# Nanobody substitutions at a helical surface of prefoldin subunit beta

The target was prefoldin subunit beta, part of a chaperone that delivers unfolded proteins to chaperonins. The site lay mainly on two helical segments, where hydrophobic side chains sit among glutamines.

Target sequence: MTSELPPQIKNQLAQLQQIQQQAQAIAVQKNQVEITLKETELALEELDKLTPDAVIYRAVGDLLIKTERDKTKESLKEKKDTLDLRLQTLARQEERAQKRFQQLQEQLRQAIGTPAAQ

Starting nanobody: QVQLQESGGGLVQAGGSLRLSCAASGHPFSLFDIGWFRQAPGKEREFVGAISALLGRTSYADSVKDRFTISRDNAKNTVYLEMNNLKPEDTAVYYCAATLVLYRIGRRPEDYDYWGQGTQVTVSS

Folding the sequences together gives this model.
């Protein structure tokens, strides 16, 4: 077990490494979207407890801007829908990365199981 | 085909340290993820930690995090498990296992294709 890896094997490993890095980036994005989605859902729940004429403020940088309950609720519903779609897209990207990895992994397994062509 | 042999087990007092080795032969060792599992009498094999063939990434069970460290030396075809601040609960047969590099580090025994014979670690109070 002392010979250097053939160039084909090194190239396959580099591709697998690239896919793993992509997968890690997707996982980070998914986690951030999930956190924001939970926060948005909790905010919608709190708005439902309020009367329609309740005084609500929206943070804009360092400012708190007075806003209306119904406008805020509609804005958060749109945000929730956008986040749901974003999450579905990230899940599909993750699935594709995993399938591509599996294909390359199988190619690597076959290359290891057979002598390199001379 | 990968053949694995663990060594370095023994009896140690609580709070002590041990370093286990997993020596490999066969297919290019550098292509394999290596995991450490342990099994106490009457229990199922439990994930301890693993090191990926790619990027040197490691993953550990919560129960051993910050106490155990995994490293690999591909030139020597060896992976090490450094165990510090050992507790009686760490008493078990320790196994190393190998599989061709995975998309995510495998944490289950069924994720690994090749297994060593095991080495006993006993931590006395």

Numbering is sequential along each chain, not by an antibody scheme. All structures and binding effects are computed estimates that would require experimental confirmation.

Initially, the binder's CDR1 loop met a hydrophobic patch formed by target L5, I9, L13 and I112. CDR2 lay along the target helix from L16 to Q24, and CDR3 reached both helices, with binder R104 forming a salt bridge to target E94. This design was the first lead.

## 1. Mutant L54→F/L102→Y

With L54→F/L102→Y, predicted association with the target seemed to hold. In CDR2, phenylalanine kept leucine's contacts with target L16, Q17 and Q20 and added L13 and F101. In CDR3, the backbone hydrogen bond from position 102 to target Q20 disappeared, and tyrosine only grazed the other helix. Gain and loss may have cancelled.

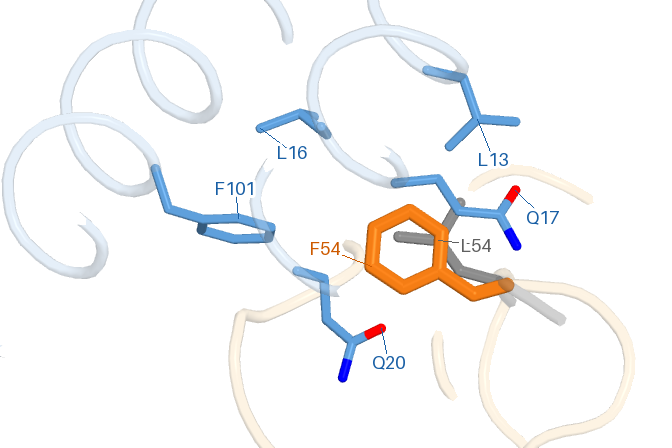
L54→F beside target L13, L16, Q17, Q20 and F101, with the old side chain gray, the new one orange and target residues blue. Dashes in these pictures mark polar contacts in a single prediction; a bond that most other predictions lack is treated as absent in the text.

## 2. Mutant V101→D/Y103→R

The binder was changed by V101→D/Y103→R, and severe impairment of predicted binding followed. In CDR3, the V101 backbone had hydrogen-bonded to target Q105, while Y103 had rested against target A23, A97, Q98 and F101. The mutant could not be placed reliably, perhaps because partly burying charged groups is costly.

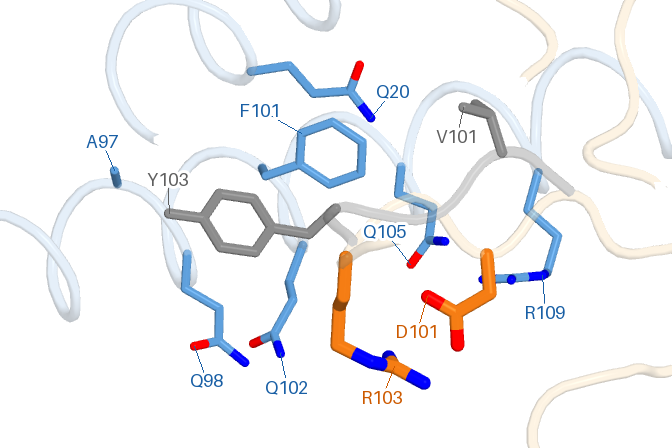
V101→D/Y103→R near target Q98, F101 and Q105.

## 3. Mutant L100→W/V101→D

The binder with L100→W/V101→D was expected to bind far less avidly than the current lead. CDR3 L100 had nestled against target L108 and R109, but the mutant had no dependable binding geometry. The bulky indole, the new charge or both may have been responsible.

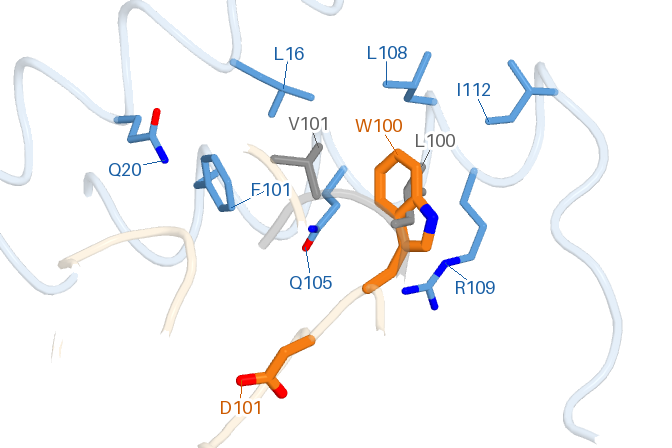
L100→W/V101→D near target Q105, L108 and R109.

## 4. Mutant L100→Q/L102→R

With L100→Q/L102→R, modelled association deteriorated sharply. Polar side chains replaced the leucine beside target L108 and the one whose backbone bonded to target Q20. New contacts could not be assigned, although losing hydrophobic surface in CDR3 was a plausible cause.

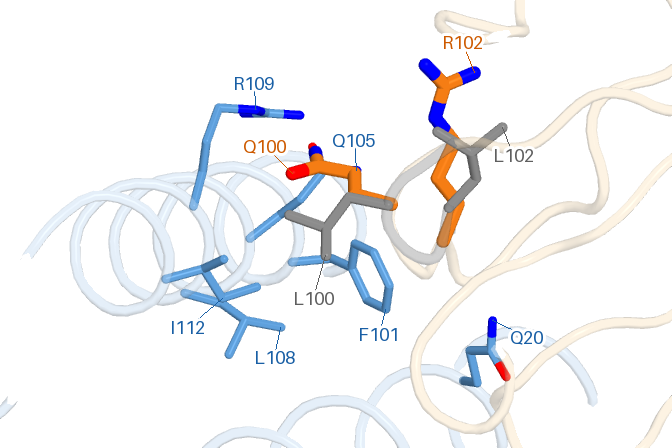
L100→Q/L102→R with target Q20, F101, L108 and R109.

## 5. Mutant L31→F/L100→E

The substitutions L31→F/L100→E brought a large impairment in computed binding. CDR1 L31 had fitted among target I9, L13 and I112. The mutant's placement was uncertain, but phenylalanine may have crowded that patch, or glutamate may have suited target L108 poorly despite the positive R109 alongside.

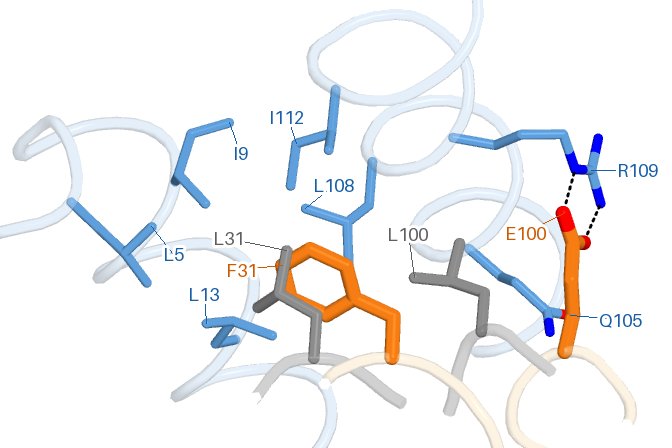
L31→F/L100→E among target I9, L13, L108, R109 and I112.

## 6. Mutant L102→Y/Y103→N

The binder with L102→Y/Y103→N was predicted to bind much less avidly than the current lead, and no credible complex emerged. Because L102→Y had been tolerated in mutant 1, albeit with another partner, suspicion fell on asparagine, which offers little nonpolar surface to replace tyrosine against target F101.

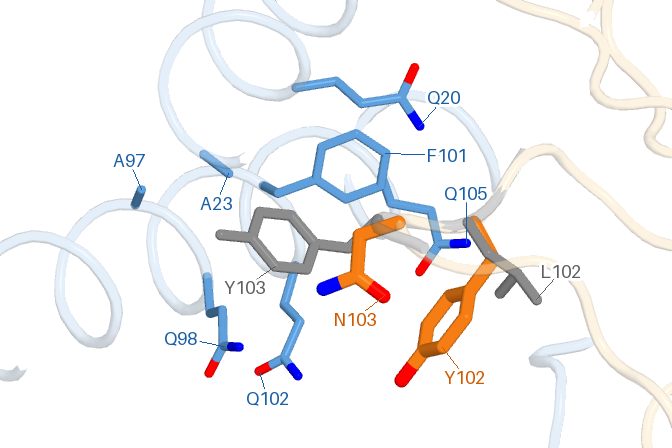
L102→Y/Y103→N near target Q20, Q98 and F101.

## 7. Mutant L100→W/Y103→G

With L100→W/Y103→G, computed association worsened greatly. The side chain facing target L108 grew, while the one facing target Q98 and F101 vanished. The mutant's orientation was unresolved, and either change could have unsettled CDR3.

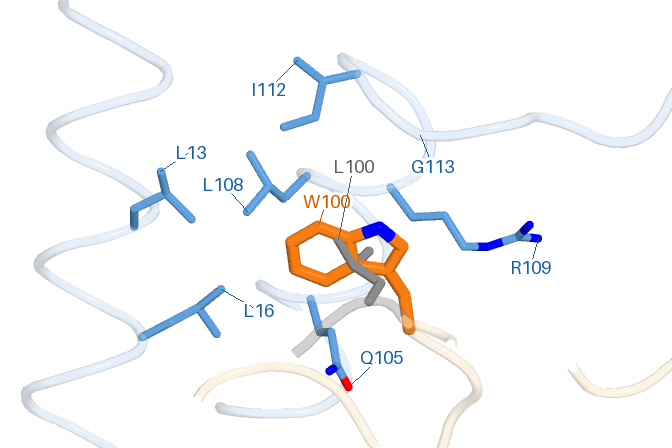
L100→W beside target L108, R109 and I112.

## 8. Mutant P28→I/F29→V

CDR1 was changed by P28→I/F29→V, and predicted binding was heavily impaired. Binder P28 had touched target L5, whereas F29 had no consistent partner on the target. Without a reliable model, contacts did not explain the result, though the proline or phenylalanine may have supported the loop's shape.

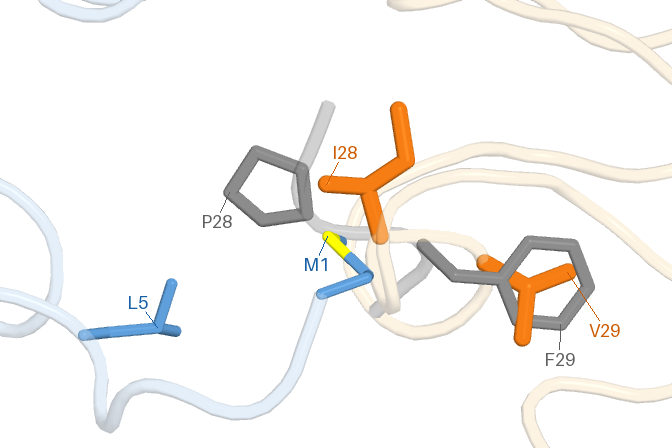
P28→I/F29→V near target M1 and L5.

## 9. Mutant R57→Y/Y103→S

The binder with R57→Y/Y103→S was expected to bind far less avidly than the current lead. It lacked both the CDR2 arginine that hydrogen-bonded to target Q24 and the CDR3 ring beside target F101. Its position was uncertain, but the result again suggested that position 103 needed nonpolar bulk.

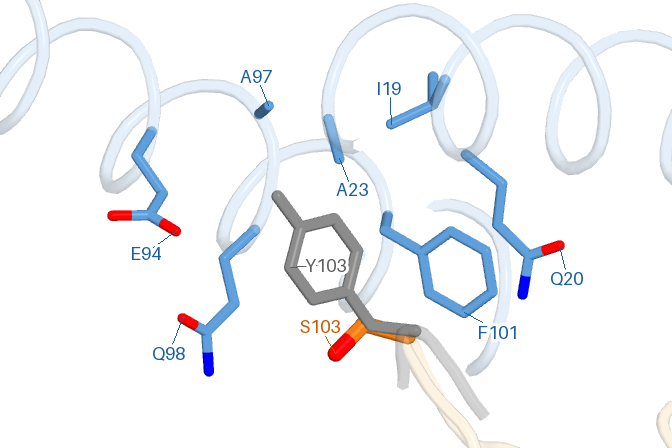
Y103→S among target A23, A97, Q98 and F101.

## 10. Mutant V101→D/I105→P

With V101→D/I105→P, predicted association fell steeply, leaving no trustworthy arrangement. Binder I105 had made no persistent target contact, but proline could have distorted CDR3. Aspartate may also have disturbed the backbone bond to target Q105, although it was never tested alone.

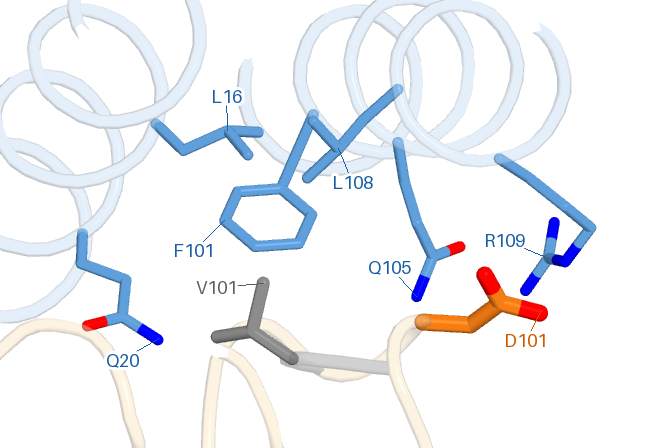
V101→D near target L16, F101 and Q105.

## 11. Mutant S30→Q/L100→M

The binder was changed by S30→Q/L100→M, with no net effect on predicted binding. In CDR1, glutamine leaned on target L5, which serine had only brushed. Methionine kept target R109 and traded L108 for Q105 and I112, suggesting that a flexible hydrophobic chain could replace leucine. Binder L55 and V101 also gained contacts with target Q21 and F101, respectively. The starting design remained the current lead.

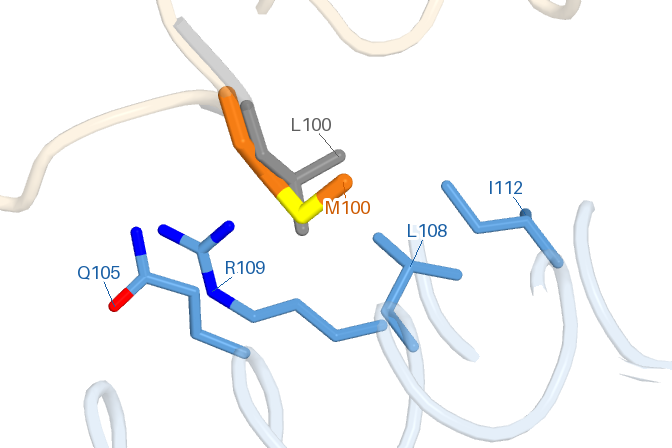
L100→M beside target Q105, L108, R109 and I112.

## 12. Mutant L102→G/Y103→L

The binder with L102→G/Y103→L was predicted to bind more avidly than the current lead, and replaced it. Position 102 lost its backbone bond to target Q20, and glycine only skimmed target F101 and Q105. Binder L103 kept target Q98 and F101, exchanging A23 and A97 for Q20. In CDR2, L55 gained a backbone hydrogen bond to target Q17, and R57 settled against target Q20.

Smaller CDR3 side chains may have let the loops seat better while preserving hydrophobic contact, but neither substitution could be credited alone.

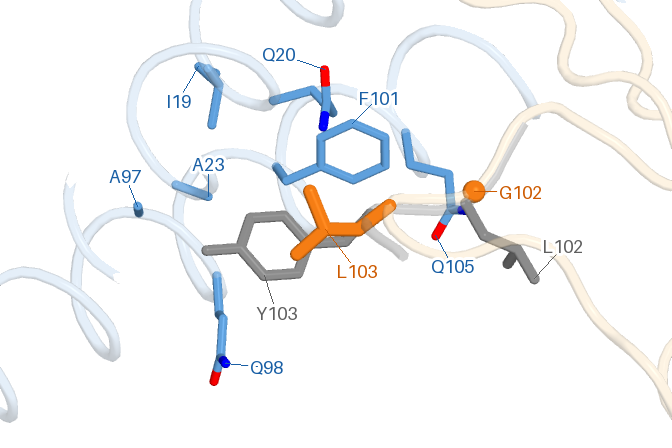
L102→G/Y103→L with target Q20, Q98, F101 and Q105.

## 13. Mutant L100→W/G102→P

With L100→W/G102→P, modelled association deteriorated greatly relative to the new lead, and the interface could not be defined. Tryptophan may have been too large beside target L108 and R109, while proline would have restricted a backbone that glycine left flexible.

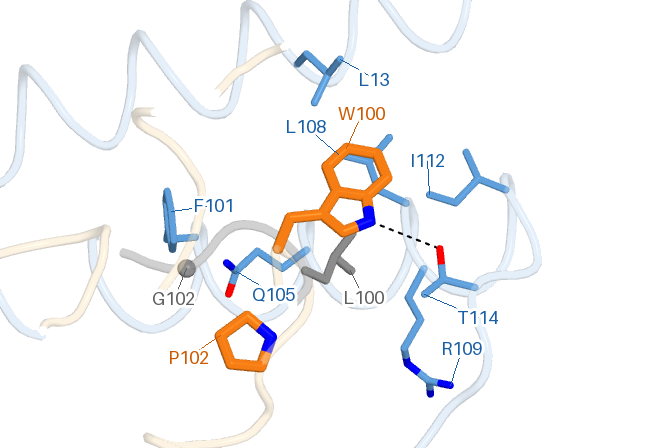
L100→W/G102→P near target F101, Q105, L108 and R109.

## 14. Mutant L54→Y/G102→L

The substitutions L54→Y/G102→L impaired computed binding. Binder L54 had contacted target L16, Q17, Q20 and F101, whereas tyrosine reached only L13 and Q17. Restored L102 regained its backbone bond to target Q20, and binder L103 added target I19, but the CDR2 contacts gained in mutant 12 disappeared. Tyrosine's hydroxyl may have suited this largely nonpolar spot poorly, or leucine may have undone the loops' seating.

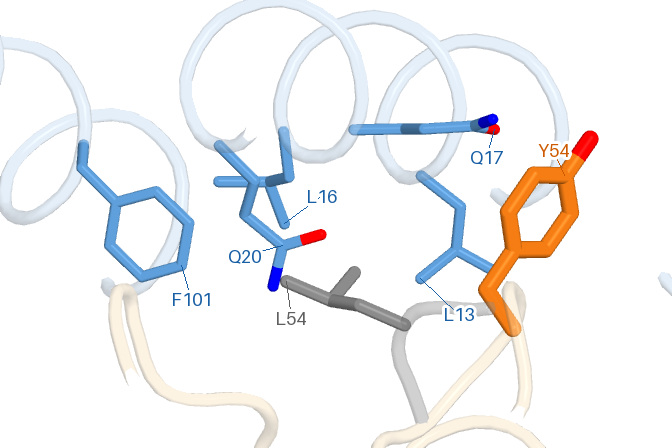
L54→Y among target L13, L16, Q17, Q20 and F101.

## 15. Mutant L31→I/L100→G

The binder with L31→I/L100→G was expected to bind much less avidly than the current lead, in which L31 met target L5, I9 and L108. No reliable placement was found. Glycine removed the side chain covering target L108 and R109, a plausible cause, although isoleucine's different branching may have contributed.

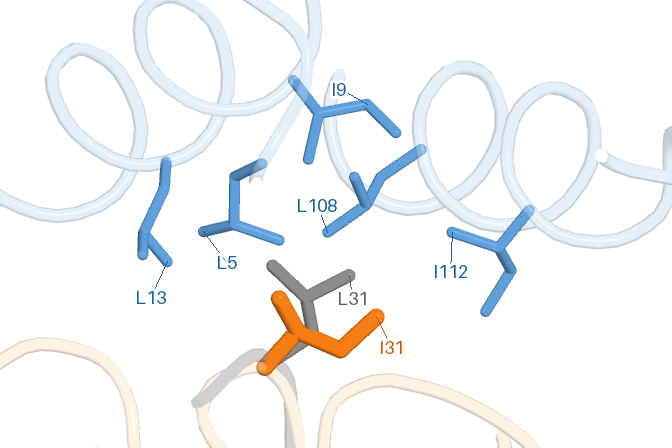
L31→I near target L5, I9, L13 and L108.

## 16. Mutant P28→Y/L31→T

With P28→Y/L31→T, predicted association improved, and this mutant became the current lead. Tyrosine kept proline's contact with target L5 and extended to P6 and I112. The smaller threonine retained target L108 and exchanged L5 and I9 for L13. Binder F32 newly met target I112, and binder D113 met target A117. Together, the substitutions may have spread CDR1 more fully over the hydrophobic patch.

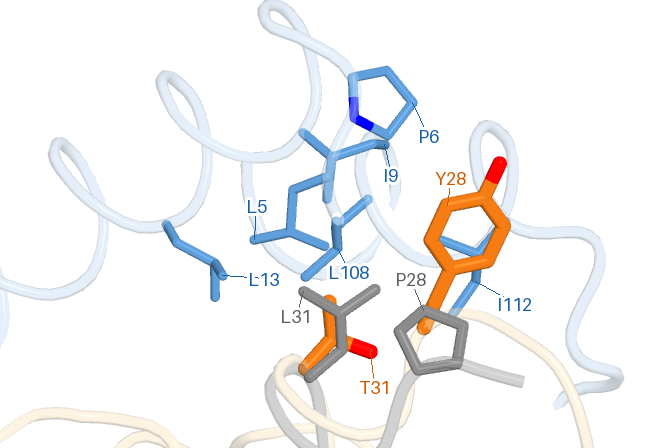
P28→Y/L31→T with target L5, P6, L13, L108 and I112.

## 17. Mutant G102→Y/D113→I

CDR3 was changed by G102→Y/D113→I, and a large loss of predicted binding followed. Binder G102 had lightly touched target F101 and Q105, and D113 had lain against target A117. The new contacts were indeterminate. Tyrosine had been tolerated in mutant 1, so its altered surroundings or the loss of aspartate may have mattered.

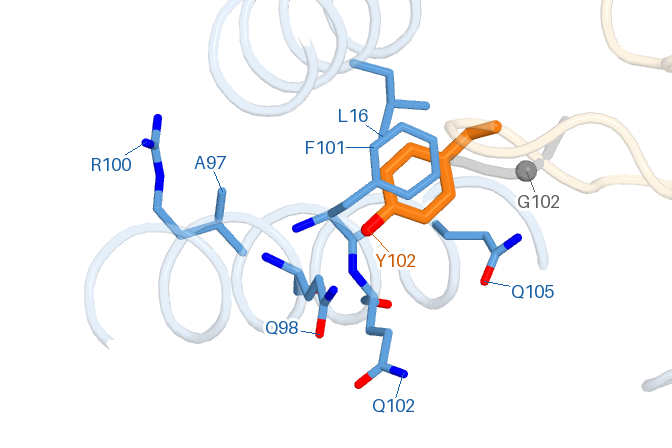
G102→Y near target Q98, F101, Q102 and Q105.

## The final design and the target's preferences

Mutant 16 was best overall, carrying P28→Y/L31→T/L102→G/Y103→L. Its predicted binding was far better than the starting nanobody's, and its interface was modelled with moderate confidence.

Final nanobody: QVQLQESGGGLVQAGGSLRLSCAASGHYFSTFDIGWFRQAPGKEREFVGAISALLGRTSYADSVKDRFTISRDNAKNTVYLEMNNLKPEDTAVYYCAATLVGLRIGRRPEDYDYWGQGTQVTVSS

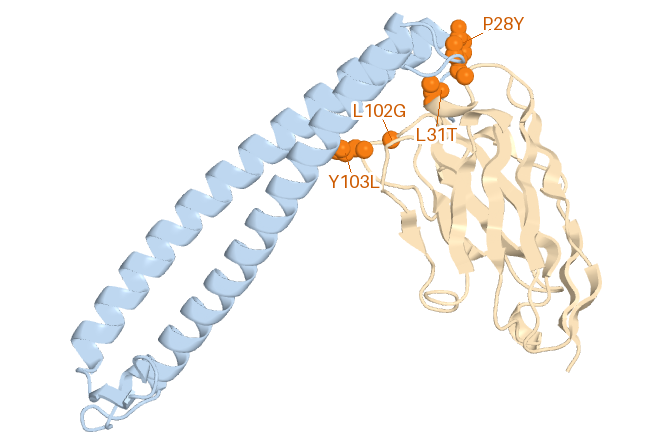
The final complex, with the target pale blue, the binder pale orange and side chains differing from the start as orange spheres.

The predictions favored nonpolar coverage of both helices, supported by backbone hydrogen bonds from binder L55 and V101 to target Q17 and Q105, respectively. Because substitutions came in pairs, preferences at individual positions remained inferences.

In CDR1, the favored combination was aromatic Y28 over target L5, P6 and I112 with small T31 against target L13 and L108. In CDR2, position 54 suited leucine, or possibly phenylalanine, between target L16 and F101. CDR3 did best with a medium-sized hydrophobic residue at 100 (leucine or methionine), valine at 101, and glycine at 102 paired with leucine at 103 against target F101. Binder D113 and Y114 extended the interface to the target's C-terminal tail.

The predictions disfavored binders carrying tryptophan, glycine or polar residues at 100, aspartate at 101, proline or arginine at 102, and glycine, small polar residues or arginine at 103.